The target is dTDP-4-dehydrorhamnose reductase from Gammaproteobacteria.

Target sequence: MTKRILLTGANGQLGSEIRQRVAQMTAAYNLEPTDQATLDICDLAQVEAAVAAFKPDVIVNAAAYTAVDKAESERDIAFAVNAKGPENLALAASQAGIRLIHISTDYVFNGDNCKPWQPDDPVGPINVYGESKLAGEQSVLKALPDALIIRTAWVYSRHGQNFVKTMIRLMNERDSLGIIADQVGTPTHAGRLAEIVLSAVDQPTLSGIYHWTDAGVASWYDFAQAIYEAGSKVGLITSACQLKPISTQDYPTPATRPCYSVMDCSRSREDLGHARHWREQLQLMIAELDYENNGANA

Starting binder sequence: MSKEEAIKRIEEIMKNLPSSQELFYQLLYAVKVKISKENIPEEKIEKVVKLLEEIAEKQDLTPDDEDIIFDFLGGKGPVIPP

The predicted pose of the binder on its target:
């Protein structure tokens, strides 16, 4: 039976990866992609109209205000998109008797830990972005207790702007680059996350809070090292660039970032799917990016 | 240019910057912090602030611009994850 998916944030990293995969599976899925220009999730009437018109089986909310540093000075916009928007989607889903899958963040945790964060560990965001996403989680669960929330972290892909593409560009431009080494988490490839979201779509009885990242642990410095190695191997990086580990205090940012945001993903590994180690997943993404560049040379 | 004037002008750029320019936003903040905490010659401050304003007006952060900003920061201008 074809699942009808209303997708918000369809032009973002995760949204693009979901669309790409669904395009190859039209017998299984019927996807209605939306972005803020075609559906303003902060407007409940628009959300209700979209649900009434498309009649989805599930809403997948990949929409977010993701400018972590700028959120410190744009609190109202961050909360509108990250809290009010998800609340509206959950209210509409509850009224229509349909499911909501909502994407959240590791930044709900304060980072004061040495073990992977469990889904039921105490939350305590330390920046405005995290506060707004947590408010969204709470509003979703209040309006729709059976919602499925997937917290993820360090998302990258071949789409848009992200750490991987920025590192490749800068590594080709500079002789050396300092990378934060005292903030620890796990990278997440948006393409694999898209597959995990679709696995959740296919299992309508799953609810509650899940964590998903690729497997393993990295500092940003470790991630940059792996990007340099993989990018050099395929020829995307052609310059010698010395990577230097630096501390958080060496590069001040408007938003405070947690020092340890590694999440325990055991529940999602059991229910939703297996993960590659983040190094292996990165190599696959770099190969995809290299193929895209060579295929574009026509 | 005094450090107080420079900080004010950098904050004005940050206020008006599109959220899609995350690297430039981080660089603006890092320059502001350096100016506020260090004794930097006023002519060097004026040059970097005028460059930052030109970048913001053109909405185009070129590799040459990045080099000048990173050098002002002492080569410690890493890209911070979103």

All structures and binding effects described here were predicted by computation, and none was measured in an experiment.

## Candidate 1: E66R/G75V

The binder mutations E66R/G75V were predicted to diminish binding. In binder helix 4, E66 had formed a salt bridge with target R169 while lying near the like-charged E173. Arginine reversed this arrangement, pairing with E173 but facing R169. In the binder's C-terminal loop, V75 only grazed target D250, and P81 lost its backbone hydrogen bond to target R257. Either mutation could have been responsible, and the starting design remained the current lead.

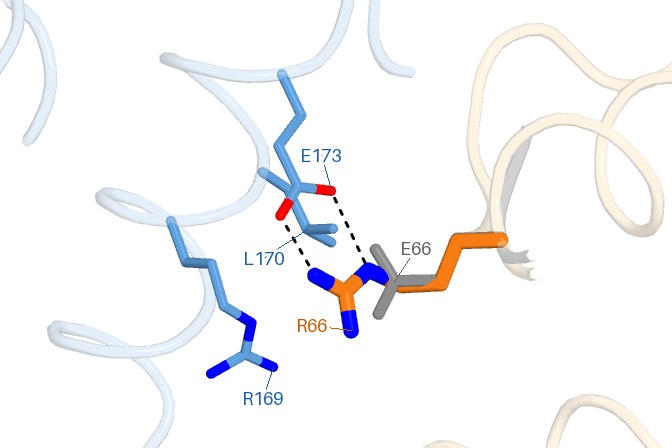
E66R is shown beside target R169, L170 and E173, with the old side chain in gray, the new one in orange and target residues in blue. In every panel, a dashed line is a polar contact in that particular model; the text goes by what most predictions agree on, which may be fewer bonds.

## Candidate 2: Y29V/I80Y

With Y29V/I80Y, the design ranked far worse. Y29, in binder helix 2, had rested on the target loop formed by P252, T253 and P254, while binder I80 had packed against target I180, Y251, T253 and R257. Valine may have been too small for the first site, or tyrosine too bulky for the second. No reliable binding pose emerged to distinguish these explanations.

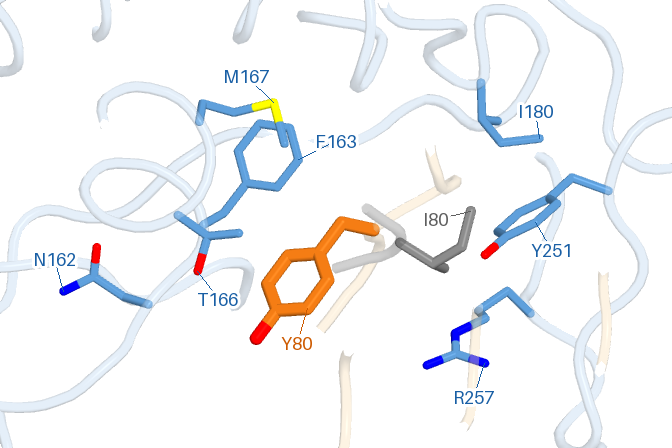
I80Y is shown with target N162, F163, T166, M167, I180, Y251 and R257.

## Candidate 3: E66D

E66D was predicted to be tolerated, leaving the ranking about the same. The shorter aspartate kept both the salt bridge to target R169 and the unfavorable proximity to E173. In this background, either acidic side chain apparently served. The mutation was not carried forward.

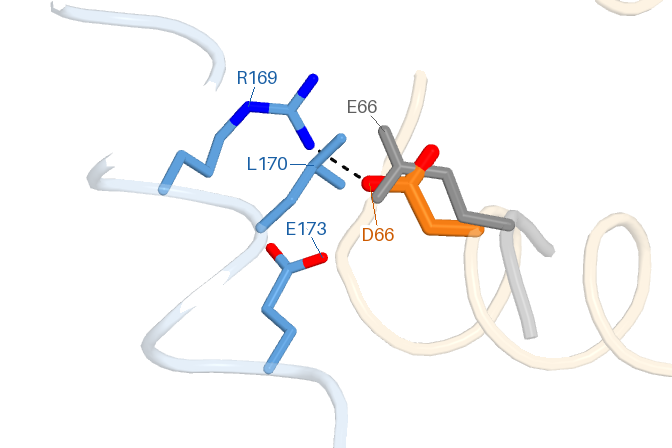
E66D is shown with target R169, L170 and E173.

## Candidate 4: A30I

The modelled interaction got weaker with A30I. Alanine in binder helix 2 had scarcely reached target Y251, whereas isoleucine packed against it. Elsewhere, binder P82 gained a backbone hydrogen bond to target Y107, but binder V79 lost its packing on target M167. The added bulk may have disturbed the neighboring loop, although these contacts do not clearly explain the decline.

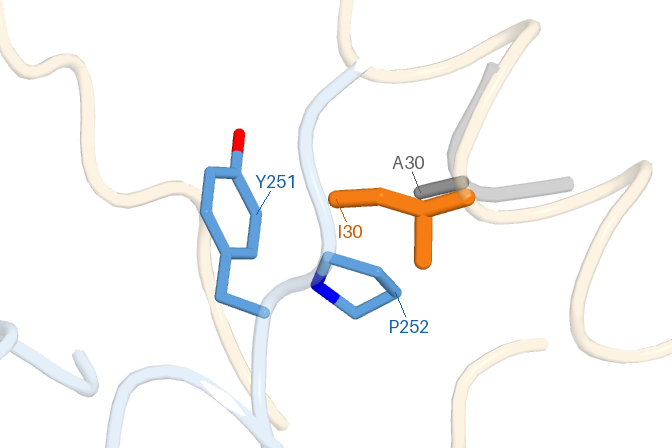
A30I is shown with target Y251 and P252.

## Candidate 5: Y25V

Y25V was predicted to destabilize the complex. From binder helix 2, the tyrosine had packed on target D69, K70 and P254 and hydrogen-bonded to S73. Valine retained only the contact with K70. A short, nonpolar side chain offers neither the reach of an aromatic ring nor a hydroxyl, which probably accounted for the loss.

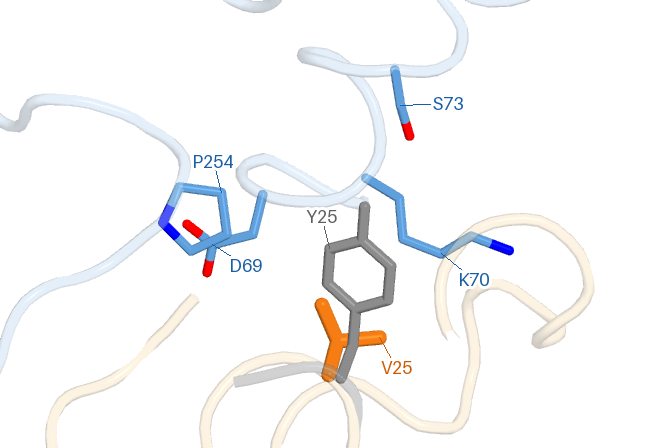
Y25V is shown with target D69, K70, S73 and P254.

## Candidate 6: F70I/P81S

F70I/P81S was predicted to boost binding and became the current lead. In binder helix 4, isoleucine packed on target L170 and R174, as phenylalanine had. In the loop, P81 had packed on target F163 and W220 and made a backbone hydrogen bond to R257. Serine stayed against W220, gave up the other contacts and hydrogen-bonded to target Y107.

The changes spread further. Binder S19, E22 and Q26 gained packing on target Y65, A67 and T253, respectively, while binder V79 left target M167 and now lay against I180 and W220. A more flexible loop end may have let the binder settle differently, but neither mutation was tested alone, so the credit belongs to the pair.

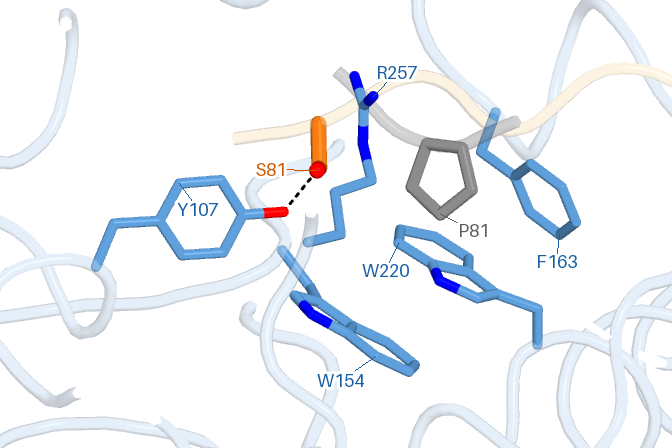
P81S is shown with target Y107, W154, F163, W220 and R257.

## Candidate 7: G77V

Adding G77V to the new lead made it rank worse. This binder loop position kept its backbone hydrogen bond with target G178, and valine added packing on L170 and L177. However, binder Q26 lost its hydrogen bond to target Y251 and its packing on Y251 and T253, although it gained packing on D69 and binder K76 reached Y251. The branched side chain may have restricted the loop, buying local contact at the expense of helix 2.

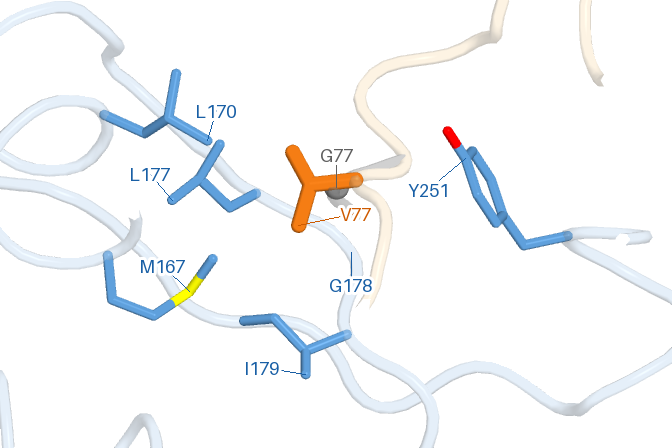
G77V is shown with target M167, L170, L177, G178, I179 and Y251.

## Candidate 8: L27I/P78F

L27I/P78F was predicted to be severely damaging. Position 27 in binder helix 2 hardly met target Y251 with either side chain. In the loop, P78 had packed on target L170 and Y251, but phenylalanine lost this packing and made a backbone hydrogen bond with G178 instead.

Binder V79 and I80 found new packing, and E66 gained a salt bridge to target R174. Meanwhile, the binder lost the Q26 hydrogen bond to target Y251 and the packing of S19 on Y65 and E66 on R169. This pattern suggested a rearranged loop, though L27I could also have contributed. The pair was dropped.

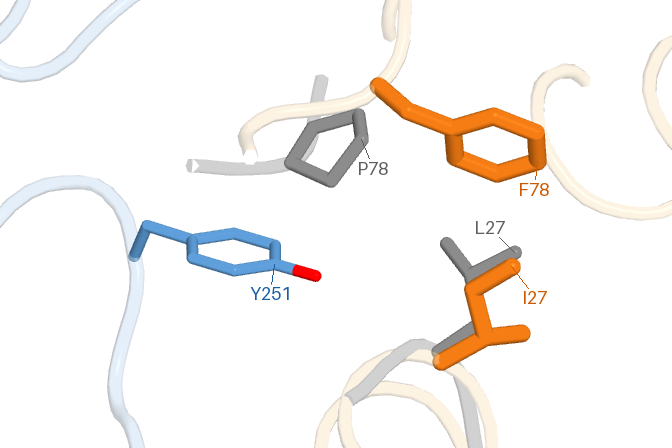
P78F and L27I are shown with target Y251, with the old binder laid onto the new pose.

## Candidate 9: V79I

The modelled interaction got stronger with V79I. Valine in the binder loop had packed on target I180 and W220, and isoleucine kept these contacts while also reaching R257. Its extra carbon probably filled the site more fully while preserving the branched shape, since even an arginine offers a nonpolar stem to pack against. The current lead now carried F70I/V79I/P81S.

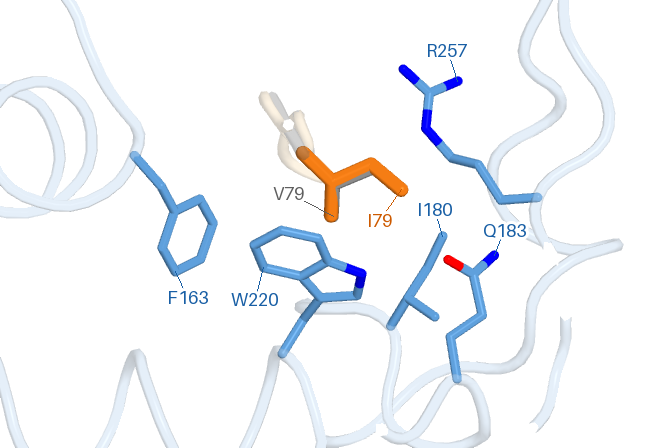
V79I is shown with target F163, I180, Q183, W220 and R257.

## Candidate 10: Q26S/E66D

Q26S/E66D ranked far worse than the current lead, and no dependable pose was obtained. Binder Q26 had hydrogen-bonded to target D69 and Y251 and packed on Y251 and T253. Binder E66 had packed on target R169 and L170 and formed a salt bridge with R169. Because E66D had been tolerated earlier, the short serine was the likelier cause. That earlier test used the starting design, however, so a cost from aspartate could not be excluded.

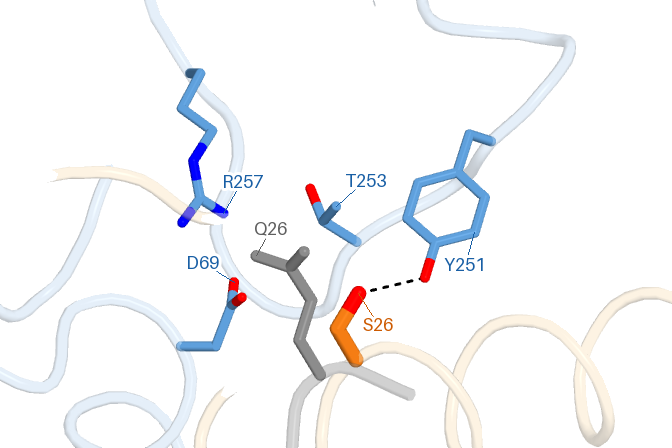
Q26S is shown with target D69, Y251, T253 and R257.

## Candidate 11: D67N

Predicted binding was essentially unchanged by D67N. In binder helix 4, aspartate had engaged target R174 through a salt bridge and a backbone hydrogen bond. The neutral asparagine still hydrogen-bonded to R174, suggesting that a polar partner was enough here. The current lead kept D67.

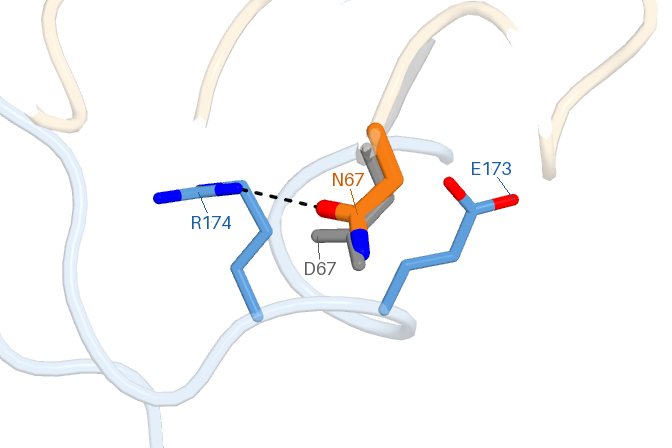
D67N is shown with target E173 and R174.

## Candidate 12: Y29R

Y29R was predicted to destabilize the complex greatly. The binder lost the tyrosine that had covered target P252, T253 and P254, and the new pose was too uncertain to interpret. Aromatic rings pack well against prolines, and a flexible, charged arginine was probably a poor substitute. This single mutation showed the importance of Y29, which candidate 2 had only suggested. It was not kept.

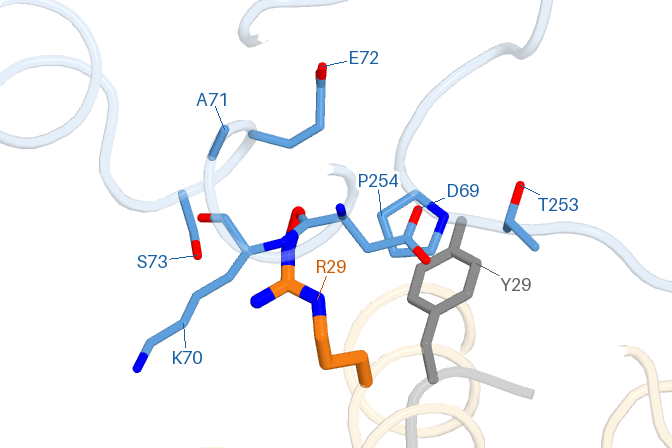
Y29R is shown with target D69, K70, A71, E72, S73, T253 and P254.

## Candidate 13: P78L

With P78L, the modelled interaction became much weaker. Proline in the binder loop had packed on target L170, whereas leucine packed on Y251 and made a backbone hydrogen bond with G178. Binder I79 also reached target Y251, but binder A30 lost contact with it, and binder E66 no longer packed on target R169 or L170. As with phenylalanine in candidate 8, the position moved off L170, suggesting that proline's compact, rigid ring held the loop in a favorable shape.

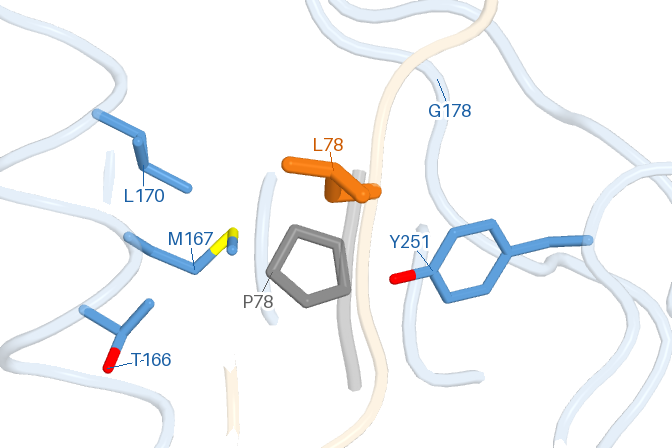
P78L is shown with target T166, M167, L170, G178 and Y251.

## Candidate 14: Q26S/D67N

Q26S/D67N was predicted to diminish binding sharply. Binder S26 kept a hydrogen bond to target Y251 but lost glutamine's bond to D69 and its packing on Y251 and T253. Binder N67 gave up the salt bridge, instead hydrogen-bonding to target E173 and R174 and packing on R174. Binder E22 also came near the like-charged target D69, while binder E66 and P78 lost packing. Since D67N alone had been tolerated in this same lead, the result pointed to Q26S, probably because serine could not span the gap between D69 and Y251.

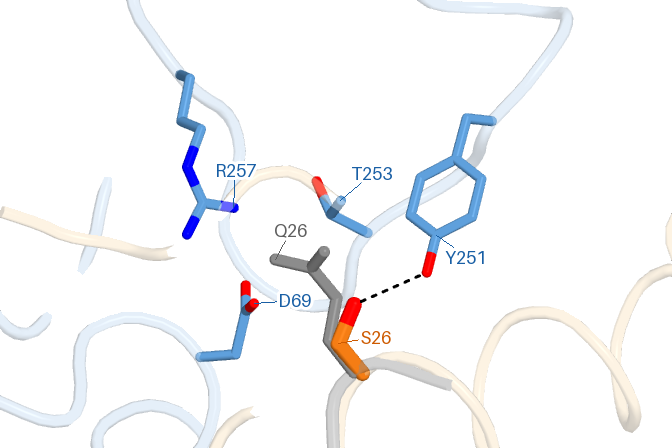
Q26S is shown with target D69, Y251, T253 and R257.

## Candidate 15: K76E/I79M

The loop mutations K76E/I79M made the design rank far worse. Binder K76 had packed on target I246 and D250, but glutamate only brushed K244, perhaps repelled by the acidic D250. Binder M79 packed on target F163 and M167, leaving the site at I180, W220 and R257 that isoleucine had occupied. Binder E22, A30 and E66 lost packing as well. Both mutations gave up existing contacts, so their effects could not be separated.

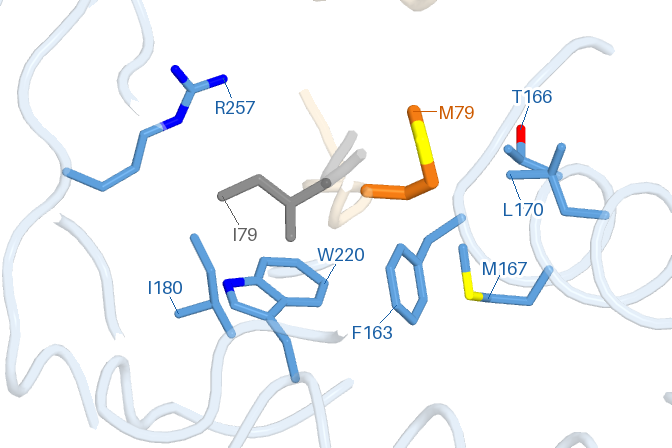
I79M is shown with target F163, T166, M167, L170, I180, W220 and R257.

## Candidate 16: L27S

L27S was predicted to be damaging. Neither leucine nor serine made much contact with target Y251, yet the neighboring binder Q26 lost its hydrogen bond to that residue. Leucine may have supported helix 2 or its packing within the binder, thereby positioning Q26. The current lead stayed as it was.

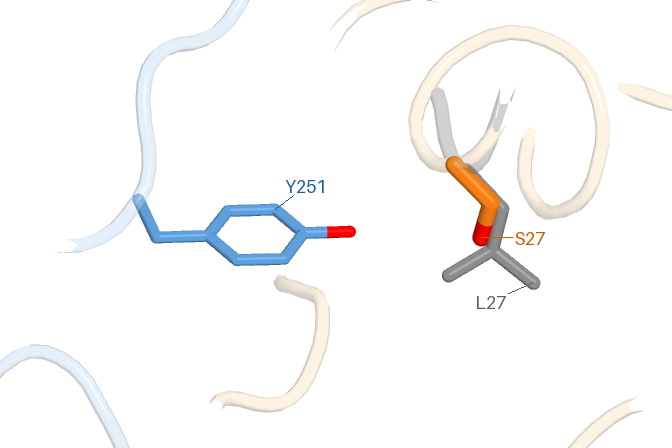
L27S is shown with target Y251.

## The final design

The best design was candidate 9, carrying F70I/V79I/P81S. It ranked far better than the starting design, and its interface was predicted with confidence.

Final binder sequence: MSKEEAIKRIEEIMKNLPSSQELFYQLLYAVKVKISKENIPEEKIEKVVKLLEEIAEKQDLTPDDEDIIIDFLGGKGPIISP

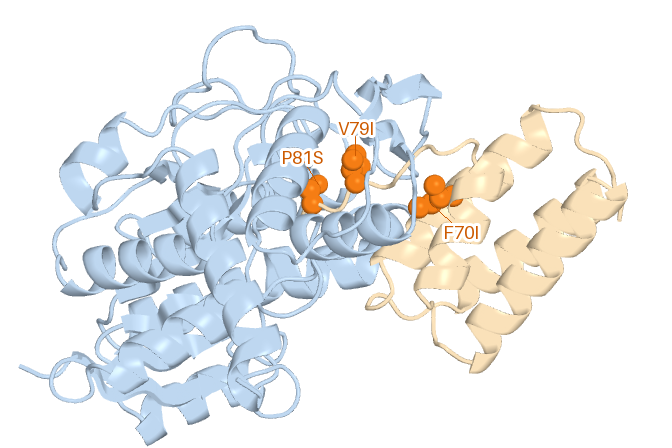
The whole final complex is shown with the target in pale blue, the binder in pale orange and the side chains that differ from the start as orange spheres.

## What the predictions favored

On binder helix 2, the predictions favored tyrosines at 25 and 29, the first reaching target D69, K70, S73 and P254, and the second covering P252 to P254. They also favored the long, polar Q26 between target D69 and Y251, with leucine at 27 and a small alanine at 30.

On helix 4, the lead placed an acidic residue at 66 against target R169 and a hydrophobic one at 70 against L170 and R174. Position 67 accepted either aspartate or asparagine as a partner for R174.

In the binder loop, the favored arrangement had glycine at 77 along the backbone of target G178, proline at 78 on L170, and isoleucine at 79 against I180, W220 and R257. Serine at 81, hydrogen-bonded to target Y107, was favored in combination with I70.

The predictions argued against shortening Y25 or Q26, putting arginine at 29 or serine at 27, and adding bulk at 30, 77 or 78. Charge reversals at 66 and 76 were also suspect, though tested only alongside other mutations. A new local contact was often not enough to improve predicted binding when contacts elsewhere were lost.